# Redesigning a Small Helical Binder for RecX

## The target and its site

Our target was the regulatory protein RecX from a Gammaproteobacteria bacterium, or possibly one domain of it. RecX proteins are best known as regulators of the recombinase RecA.

Target sequence: MNLDNSKSIRLKIMDYLARREHSTIEIFQKLKHRVESLDLLKKEIEHLKQEGLINHQRFAEQYIHSRSIKGYGPLRIKQELKNKGIDSDVSGPLIDDIDWSVLAHEVFQKKTKGNFPEDTNELLKVKRFLNYRGFEFYDIDKVTSLKGKSKE

The binder docked mainly against target helices. K7, R10, L11, M14, D15, L17, A18 and R19 lined one stretch, while E51, R58, Q62, H65, S66 and I69 came from further along the chain. Loop residues M1, R20, E21, G52 and L53 completed the site. It was a mixed surface: greasy patches set among many positive charges and a few acids.

The binder was a 92-residue minibinder.

Starting binder sequence: MSEKELEKAIEFLSKKNKKELKKVYDFFYSFQSSGFDFSSSYLKKVKKYEKRLKKIRKQVKNEKSKDYIEFLLFRIKVLKRYVKEKRELEKK

Computed backbone of the complex, before any changes:
Amino acid sequence: MNLDNSKSIRLKIMDYLARREHSTIEIFQKLKHRVESLDLLKKEIEHLKQEGLINHQRFAEQYIHSRSIKGYGPLRIKQELKNKGIDSDVSGPLIDDIDWSVLAHEVFQKKTKGNFPEDTNELLKVKRFLNYRGFEFYDIDKVTSLKGKSKE
Amino acid sequence: MSEKELEKAIEFLSKKNKKELKKVYDFFYSFQSSGFDFSSSYLKKVKKYEKRLKKIRKQVKNEKSKDYIEFLLFRIKVLKRYVKEKRELEKK
Repeated sequence: MNLDNSKSIRLKIMDYLARREHSTIEIFQKLKHRVESLDLLKKEIEHLKQEGLINHQRFAEQYIHSRSIKGYGPLRIKQELKNKGIDSDVSGPLIDDIDWSVLAHEVFQKKTKGNFPEDTNELLKVKRFLNYRGFEFYDIDKVTSLKGKSKE
Repeated sequence: MSEKELEKAIEFLSKKNKKELKKVYDFFYSFQSSGFDFSSSYLKKVKKYEKRLKKIRKQVKNEKSKDYIEFLLFRIKVLKRYVKEKRELEKK
């Protein structure tokens, strides 16, 4: 444990923040075993929040963008953000602003390499994969519908 | 932020602007992984790359690319502050 004063704690937090946005919970979890005082850690986190160097809106925006590009859906991202201390008041509007059916389709195309599975068992495996990625059943059903339906 | 996320955010940029943005990314990433030089010449390099990024921002119309550029500009702002504070703390 080499972080025994406010200045050293602040500098370590700043090193993390220089690399990417972090939530307060992320910083706490990374440093709780490396500091002599948890109270000092909490105080420095709060100072950096007040200064705007920690910002949960920016963190959520970056996190959602990053995870969606990697092919994760809204249910998984929402839970991950909750675990990082991001309330639904912050994450909800940001998640709702994304057309998840479009992203589900992109993930489906990549998973199937553009070849719609004609075998029922293979289609079920792809549905399970999309569900694991956190896409909602509505979006999964939409992108896994049989090709050529006239009423789509 | 990974290099894959960079590539997706910049895919609609011109070839020239992709190359310039990658230089900014590489500078930012490279120095963070090896520890920071606290000299005035290091701060001059940070300012140089910040200027390059602001130039690209003026040319970009795509909203996703704009958002990524603003993200990088904020990261540079944090880096500049970190370097200054570390230099001040480590005076002998």

In the starting pose, the binder's fourth helix made most of the contacts. Its F71 and F74 lay against target Q62 and R58, R75 and V78 sat around L17 and A18, and Y82, E85 and L89 continued towards R10 and L11. On the first helix, E5 touched S66.

Every structure and every verdict here came from a prediction model; nobody measured binding in an assay. Each trial altered the current lead, meaning the best design up to that point.

## Trial 1: Y82R

The first change replaced a tyrosine in the middle of binder helix 4. Y82 had been resting against target L11, M14 and D15.

According to the prediction, the Y82R variant bound the target worse than the current lead, so the starting design stayed in place. The model gave R82 no reliable position. Arginine could in principle attract D15, but it gave up the aromatic ring that had covered L11 and M14, and that loss probably mattered more.

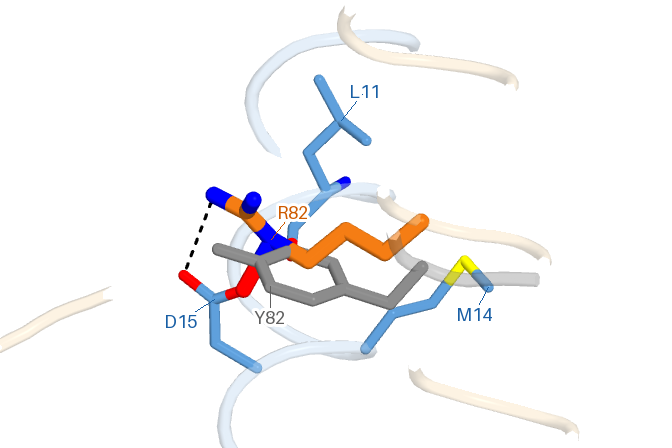
Close-up of Y82R, with the old side chain in gray, the new one in orange and target residues L11, M14 and D15 in blue. These views use one predicted model apiece and draw its polar contacts as dashes; the discussion ignores those that don't recur across predictions.

## Trial 2: Y25K/K64E

Next came two changes together, Y25K on binder helix 2 and K64E on helix 4. Neither original residue had a steady contact with the target.

Y25K/K64E appeared beneficial to binding in the prediction, by a plain margin, and became the current lead. K25 still touched nothing on the target, while E64 came just within reach of H65. Elsewhere, binder F36 now met D15, Y82 gained a hydrogen bond to D15, and K92 sat near the like-charged K7. An acid near a histidine can be favorable, but the trial couldn't separate the two changes.

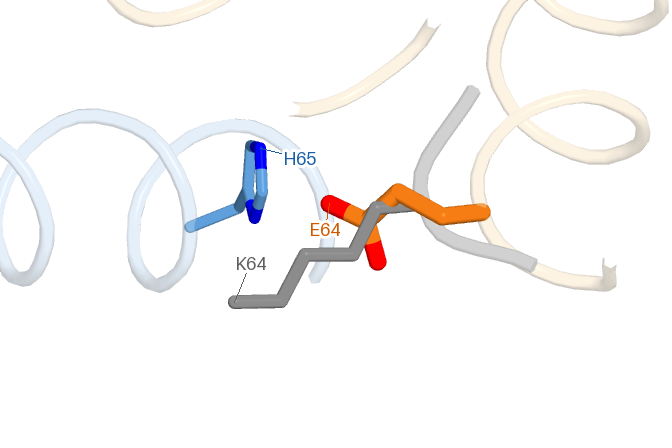
Close-up of K64E, shown with target residue H65.

## Trial 3: F74W/V78I

Both of these changes fell on helix 4. In the current lead, F74 packed against target L53 and R58, and V78 against L17 and A18.

In the event of F74W/V78I, the model expected affinity for the target to decrease, and by a lot. The lead was unchanged. Neither new side chain was placed with confidence. Both were larger than the ones they replaced, so crowding was a reasonable suspicion, though the pair left open which change did the harm.

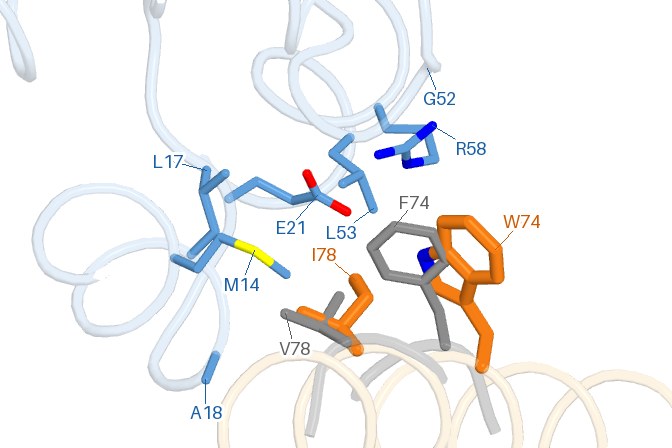
Close-up of F74W/V78I, with target residues M14, L17, A18, E21, G52, L53 and R58.

## Trial 4: F36K/K86E

F36 sat in a binder loop, against target D15, A18 and R19. K86, on helix 4, only grazed L11. This trial turned the first into lysine and the second into glutamate.

We looked at F36K/K86E and the predicted call was a large reduction in binding, so the lead carried on as before. The model could not settle either new residue. Lysine at 36 gave up an aromatic surface and brought a positive charge towards R19, which may have hurt; the share due to K86E remained unknown.

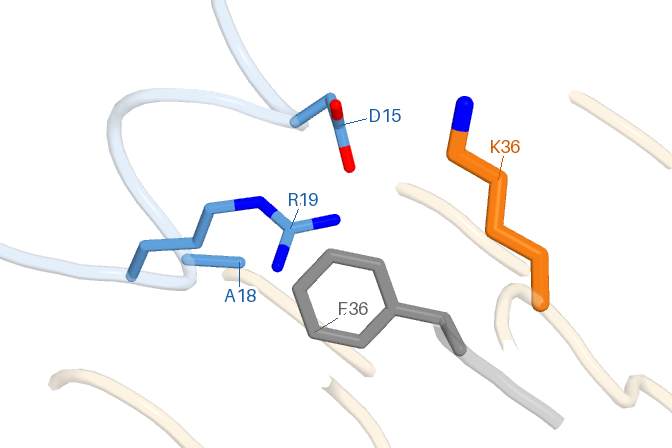
Close-up of F36K, with target residues D15, A18 and R19.

## Trial 5: L89F

This was a single change near the end of helix 4. L89 had been packing against target K7.

Now, when it came to L89F, predicted binding to the target got far better, and the variant became the current lead. F89 kept K7 and added L11, which K86 now packed against as well. There were losses too: a backbone hydrogen bond from binder Q32 to R19, F74's contact with L53, and R75's contact with A18. The likely reason for the net gain was the broader, aromatic side chain covering more of the greasy surface around L11.

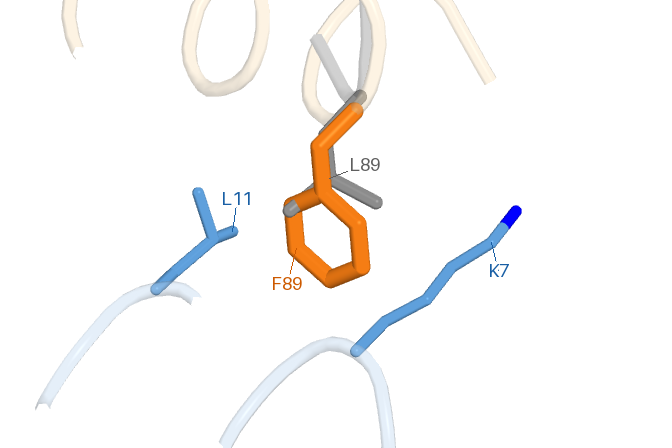
Close-up of L89F, with target residues K7 and L11.

## Trial 6: R81N/F89Y

R81 had a salt bridge with target E51 and packed on M14, while sitting uncomfortably close to R10. F89 lay on K7 and L11. Here R81 became asparagine and F89 became tyrosine.

Under R81N/F89Y, the predicted affinity of this binder moved sharply downward, and the lead stood. Y89 kept both of its contacts, but N81 made only slight contact with M14. F74 regained L53, while R75 lost its salt bridge with E21 and K86 lost L11. Asparagine is short and uncharged, so it could not replace the link to E51; whether that or the added hydroxyl at 89 weighed more was unclear.

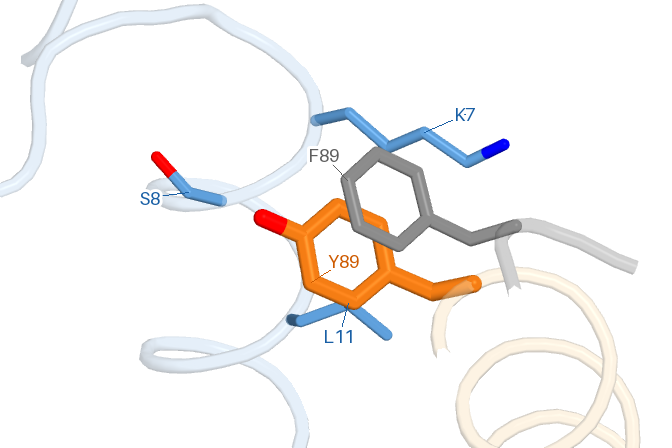
Close-up of F89Y, with target residues K7, S8 and L11.

## Trial 7: V78I

This time V78I was made alone. V78 packed against target L17 and A18.

According to the prediction, the V78I variant bound the target worse than the current lead, and it was not carried forward. I78 touched the same two residues, so the contact list didn't explain the drop. Isoleucine's extra bulk may have fitted less comfortably there.

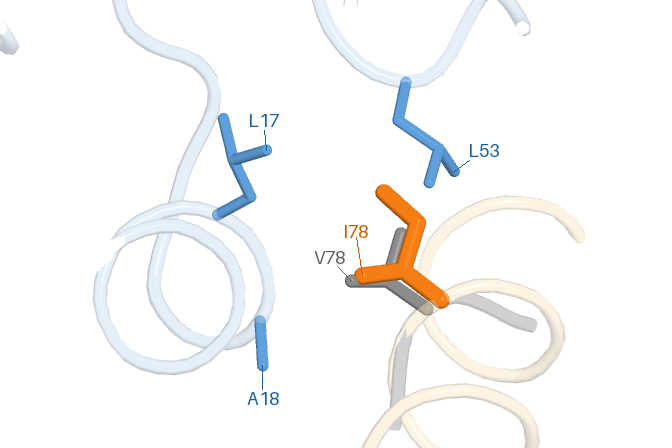
Close-up of V78I, with target residues L17, A18 and L53.

## Trial 8: K86L

K86 was packing against target L11 in the current lead. The change swapped its long, charged side chain for a leucine.

K86L appeared strongly detrimental to binding in the prediction, and the lead held. L86 still packed on L11. On paper, a greasy residue beside a leucine should have been welcome, and the contacts offered no explanation for so large a loss.

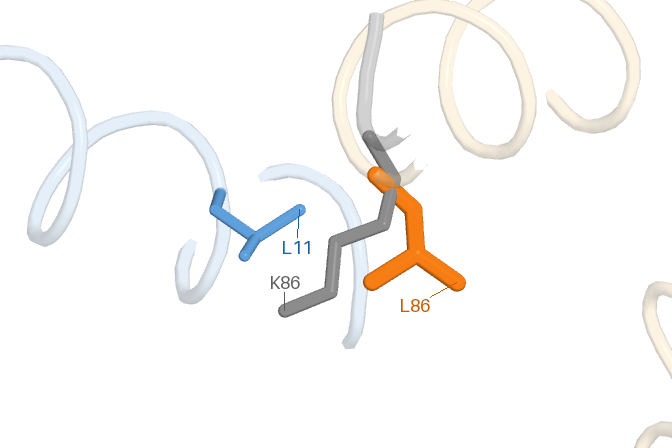
Close-up of K86L, with target residue L11.

## Trial 9: R81Q

Position 81 came up again, now by itself. R81 still had its salt bridge with target E51, its packing on M14 and its like-charged neighbor R10.

In the event of R81Q, the model expected affinity to stay about where it was, and the lead was kept. Q81 held on to M14 but lost the salt bridge. Neutral glutamine gave up an attraction to E51 and a repulsion from R10 together, so the two may roughly have cancelled.

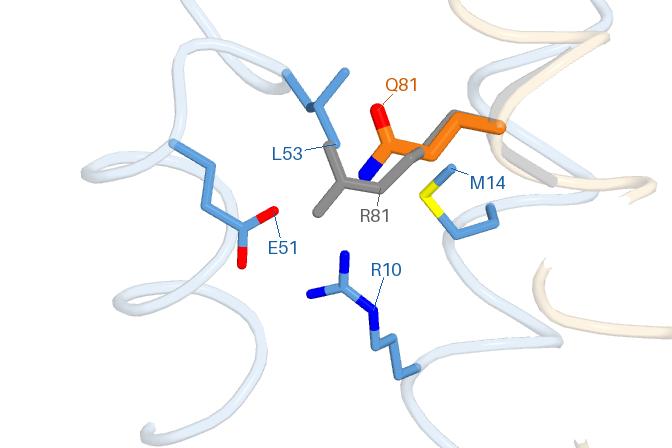
Close-up of R81Q, with target residues R10, M14, E51 and L53.

## Trial 10: R75K

R75 was busy. Its side chain made a hydrogen bond to the backbone of target L17, packed on R20 and formed a salt bridge with E21. The change kept the positive charge but made it a lysine.

We looked at R75K and the predicted call was a large reduction in binding; the lead didn't move. K75 had no dependable placement. Lysine's single amine offers fewer hydrogen-bonding options than arginine's wide, flat head, so it probably couldn't do both jobs as well.

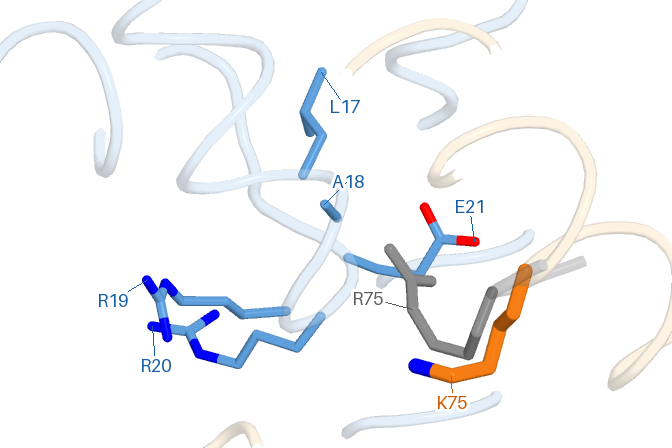
Close-up of R75K, with target residues L17, A18, R19, R20 and E21.

## Trial 11: R81K/K86F

Two familiar positions changed together. R81 contacted M14 and E51 near R10, and K86 packed on L11.

Now, when it came to R81K/K86F, predicted binding got far better, and this pair became the current lead. K81 stayed near R10, packed on M14 and L53, and had no salt bridge with E51. F86 lightly touched M1 and L11. Around them, R75 packed on E21, Y82 reached A18 and F89 reached M1. An aromatic ring at 86 plausibly suited the greasy M1 and L11 area, but the trial did not isolate either change.

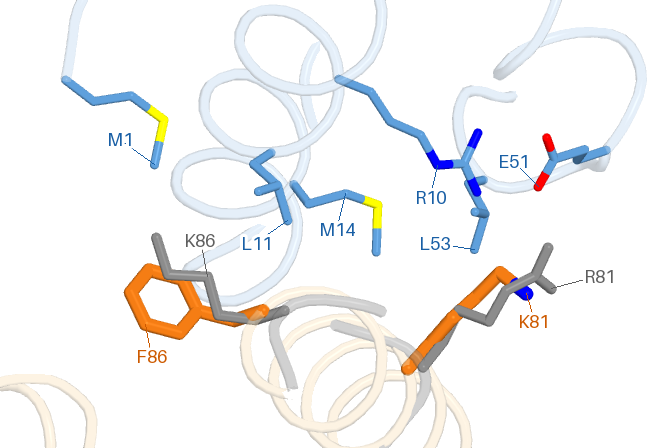
Close-up of R81K/K86F, with target residues M1, R10, L11, M14, E51 and L53.

## Trial 12: F74Y/E85Q

F74 packed against target R58, and E85 formed a salt bridge with R10. The changes added a hydroxyl to the first and removed the charge from the second.

Under F74Y/E85Q, the predicted affinity moved far downward, leaving the lead as it was. Neither residue was confidently placed. Neutral glutamine could not keep a salt bridge with R10, which may be part of the story, but F74Y could have contributed too.

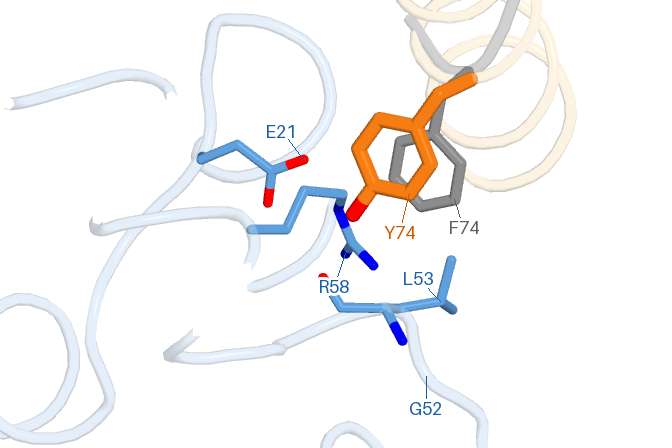
Close-up of F74Y, with the variant laid onto the earlier design's pose and target residues E21, G52, L53 and R58.

## Trial 13: E5Y/F28Q

These changes lay away from helix 4. E5, on helix 1, packed on target H65 and I69; F28, on helix 2, lightly touched A18 and R19.

According to the prediction, the E5Y/F28Q variant bound the target far worse than the current lead, which was retained. Y5 only brushed H65, and Q28 had no steady contact. Binder L79 gained A18 and E85 gained M14, but K4 lost I69, Y82 lost A18 and F89 lost M1. Swapping a greasy ring for polar glutamine at 28 may have hurt, though E5Y was equally under suspicion.

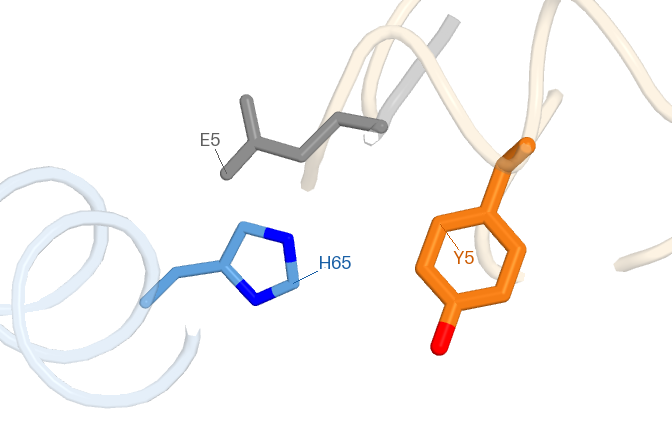
Close-up of E5Y, with the old binder laid onto the new pose and target residue H65.

## Trial 14: R75Y/K92Q

R75 now bonded to the L17 backbone, packed on R20 and E21, and kept its salt bridge with E21. K92, in the binder's end loop, sat near like-charged K7. They became tyrosine and glutamine.

R75Y/K92Q appeared highly detrimental to binding in the prediction, and the lead stayed. Neither new residue settled. Tyrosine carries no positive charge to pair with E21, a likely cost; the effect of K92Q was hidden by its partner.

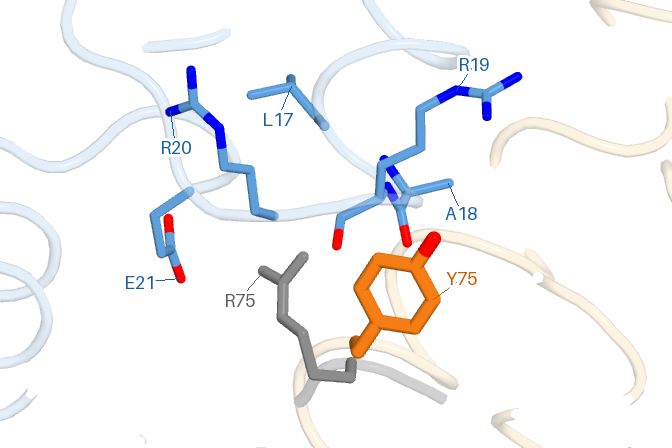
Close-up of R75Y, with the variant laid onto the earlier design's pose and target residues L17, A18, R19, R20 and E21.

## Trial 15: R75F

The same arginine, with the same contacts to L17, R20 and E21, was changed alone to phenylalanine.

In the event of R75F, the model expected affinity to decrease greatly, so the lead remained. F75 was not placed reliably. Its side chain can neither hydrogen-bond to the L17 backbone nor pair with E21, which probably accounts for much of the loss.

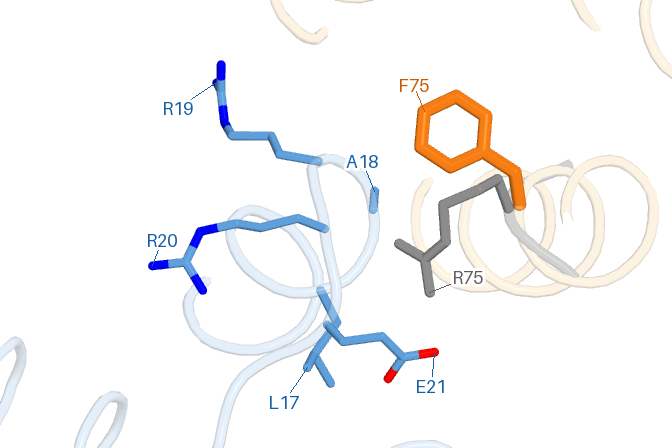
Close-up of R75F, with the variant laid onto the earlier design's pose and target residues L17, A18, R19, R20 and E21.

## Trial 16: Y82F/F86I

Y82 packed on target L11, M14, D15 and A18, with a hydrogen bond to D15. F86 lightly touched M1 and L11. The changes removed a hydroxyl from one and the aromatic ring from the other.

We looked at Y82F/F86I and the predicted call was a large reduction in binding. The lead stood, and neither new residue had a trustworthy position. Phenylalanine could not make the hydrogen bond to D15, a plausible part of the loss, but F86I was not tested separately.

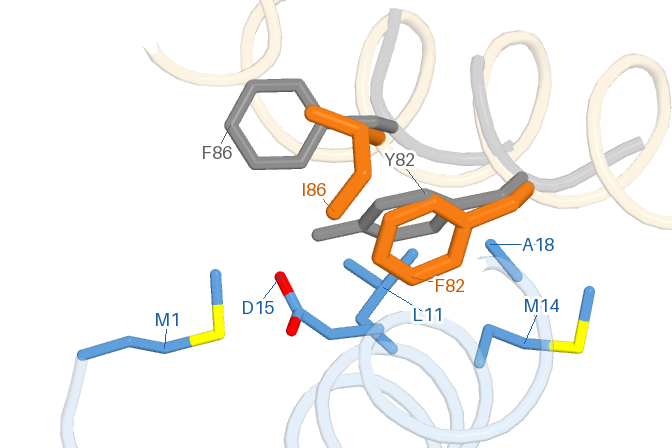
Close-up of Y82F/F86I, with the variant laid onto the earlier design's pose and target residues M1, L11, M14, D15 and A18.

## The design left standing

The best design was the one from trial 11, carrying Y25K, K64E, L89F, R81K and K86F. It was predicted to bind far better than the starting design, with a confidently modelled interface.

Final binder sequence: MSEKELEKAIEFLSKKNKKELKKVKDFFYSFQSSGFDFSSSYLKKVKKYEKRLKKIRKQVKNEESKDYIEFLLFRIKVLKKYVKEFREFEKK

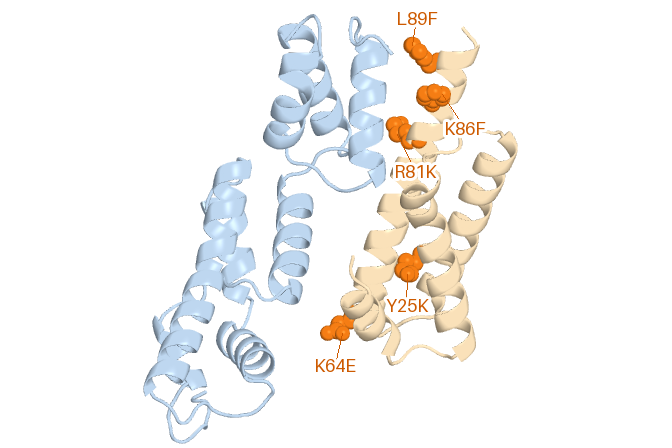
The whole final complex, with the target in pale blue, the binder in pale orange and the side chains that differ from the start as orange spheres.

## What this target wants from a binder

The predictions favor a helix 4 that alternates greasy packing with well-placed charge. The clearest requirement is arginine at binder position 75, serving the L17 backbone and E21: lysine and phenylalanine each failed alone, and tyrosine failed in a pair.

Near target L11, they favor phenylalanine at 89, which beat leucine in a single change. Phenylalanine at 86 belonged to a winning pair, whereas leucine there did badly alone, so greasiness by itself isn't enough. Tyrosine at 82 looks worth keeping for its ring and its bond to D15; arginine was worse, and phenylalanine lost in a pair.

Valine at 78 is favored over the bulkier isoleucine beside L17 and A18. Position 81 is more forgiving: glutamine was neutral and lysine was part of a gain, so the salt bridge to E51 seems dispensable.

Other advice is more tentative, because the evidence came from paired changes. It points to keeping phenylalanine at 74 near R58, at 36 near D15, A18 and R19, and at 28, along with glutamate at 5 near H65 and I69 and at 85 opposite R10. What the predictions advise against is added bulk at 78, or trading away R75's combined charge and hydrogen bonding.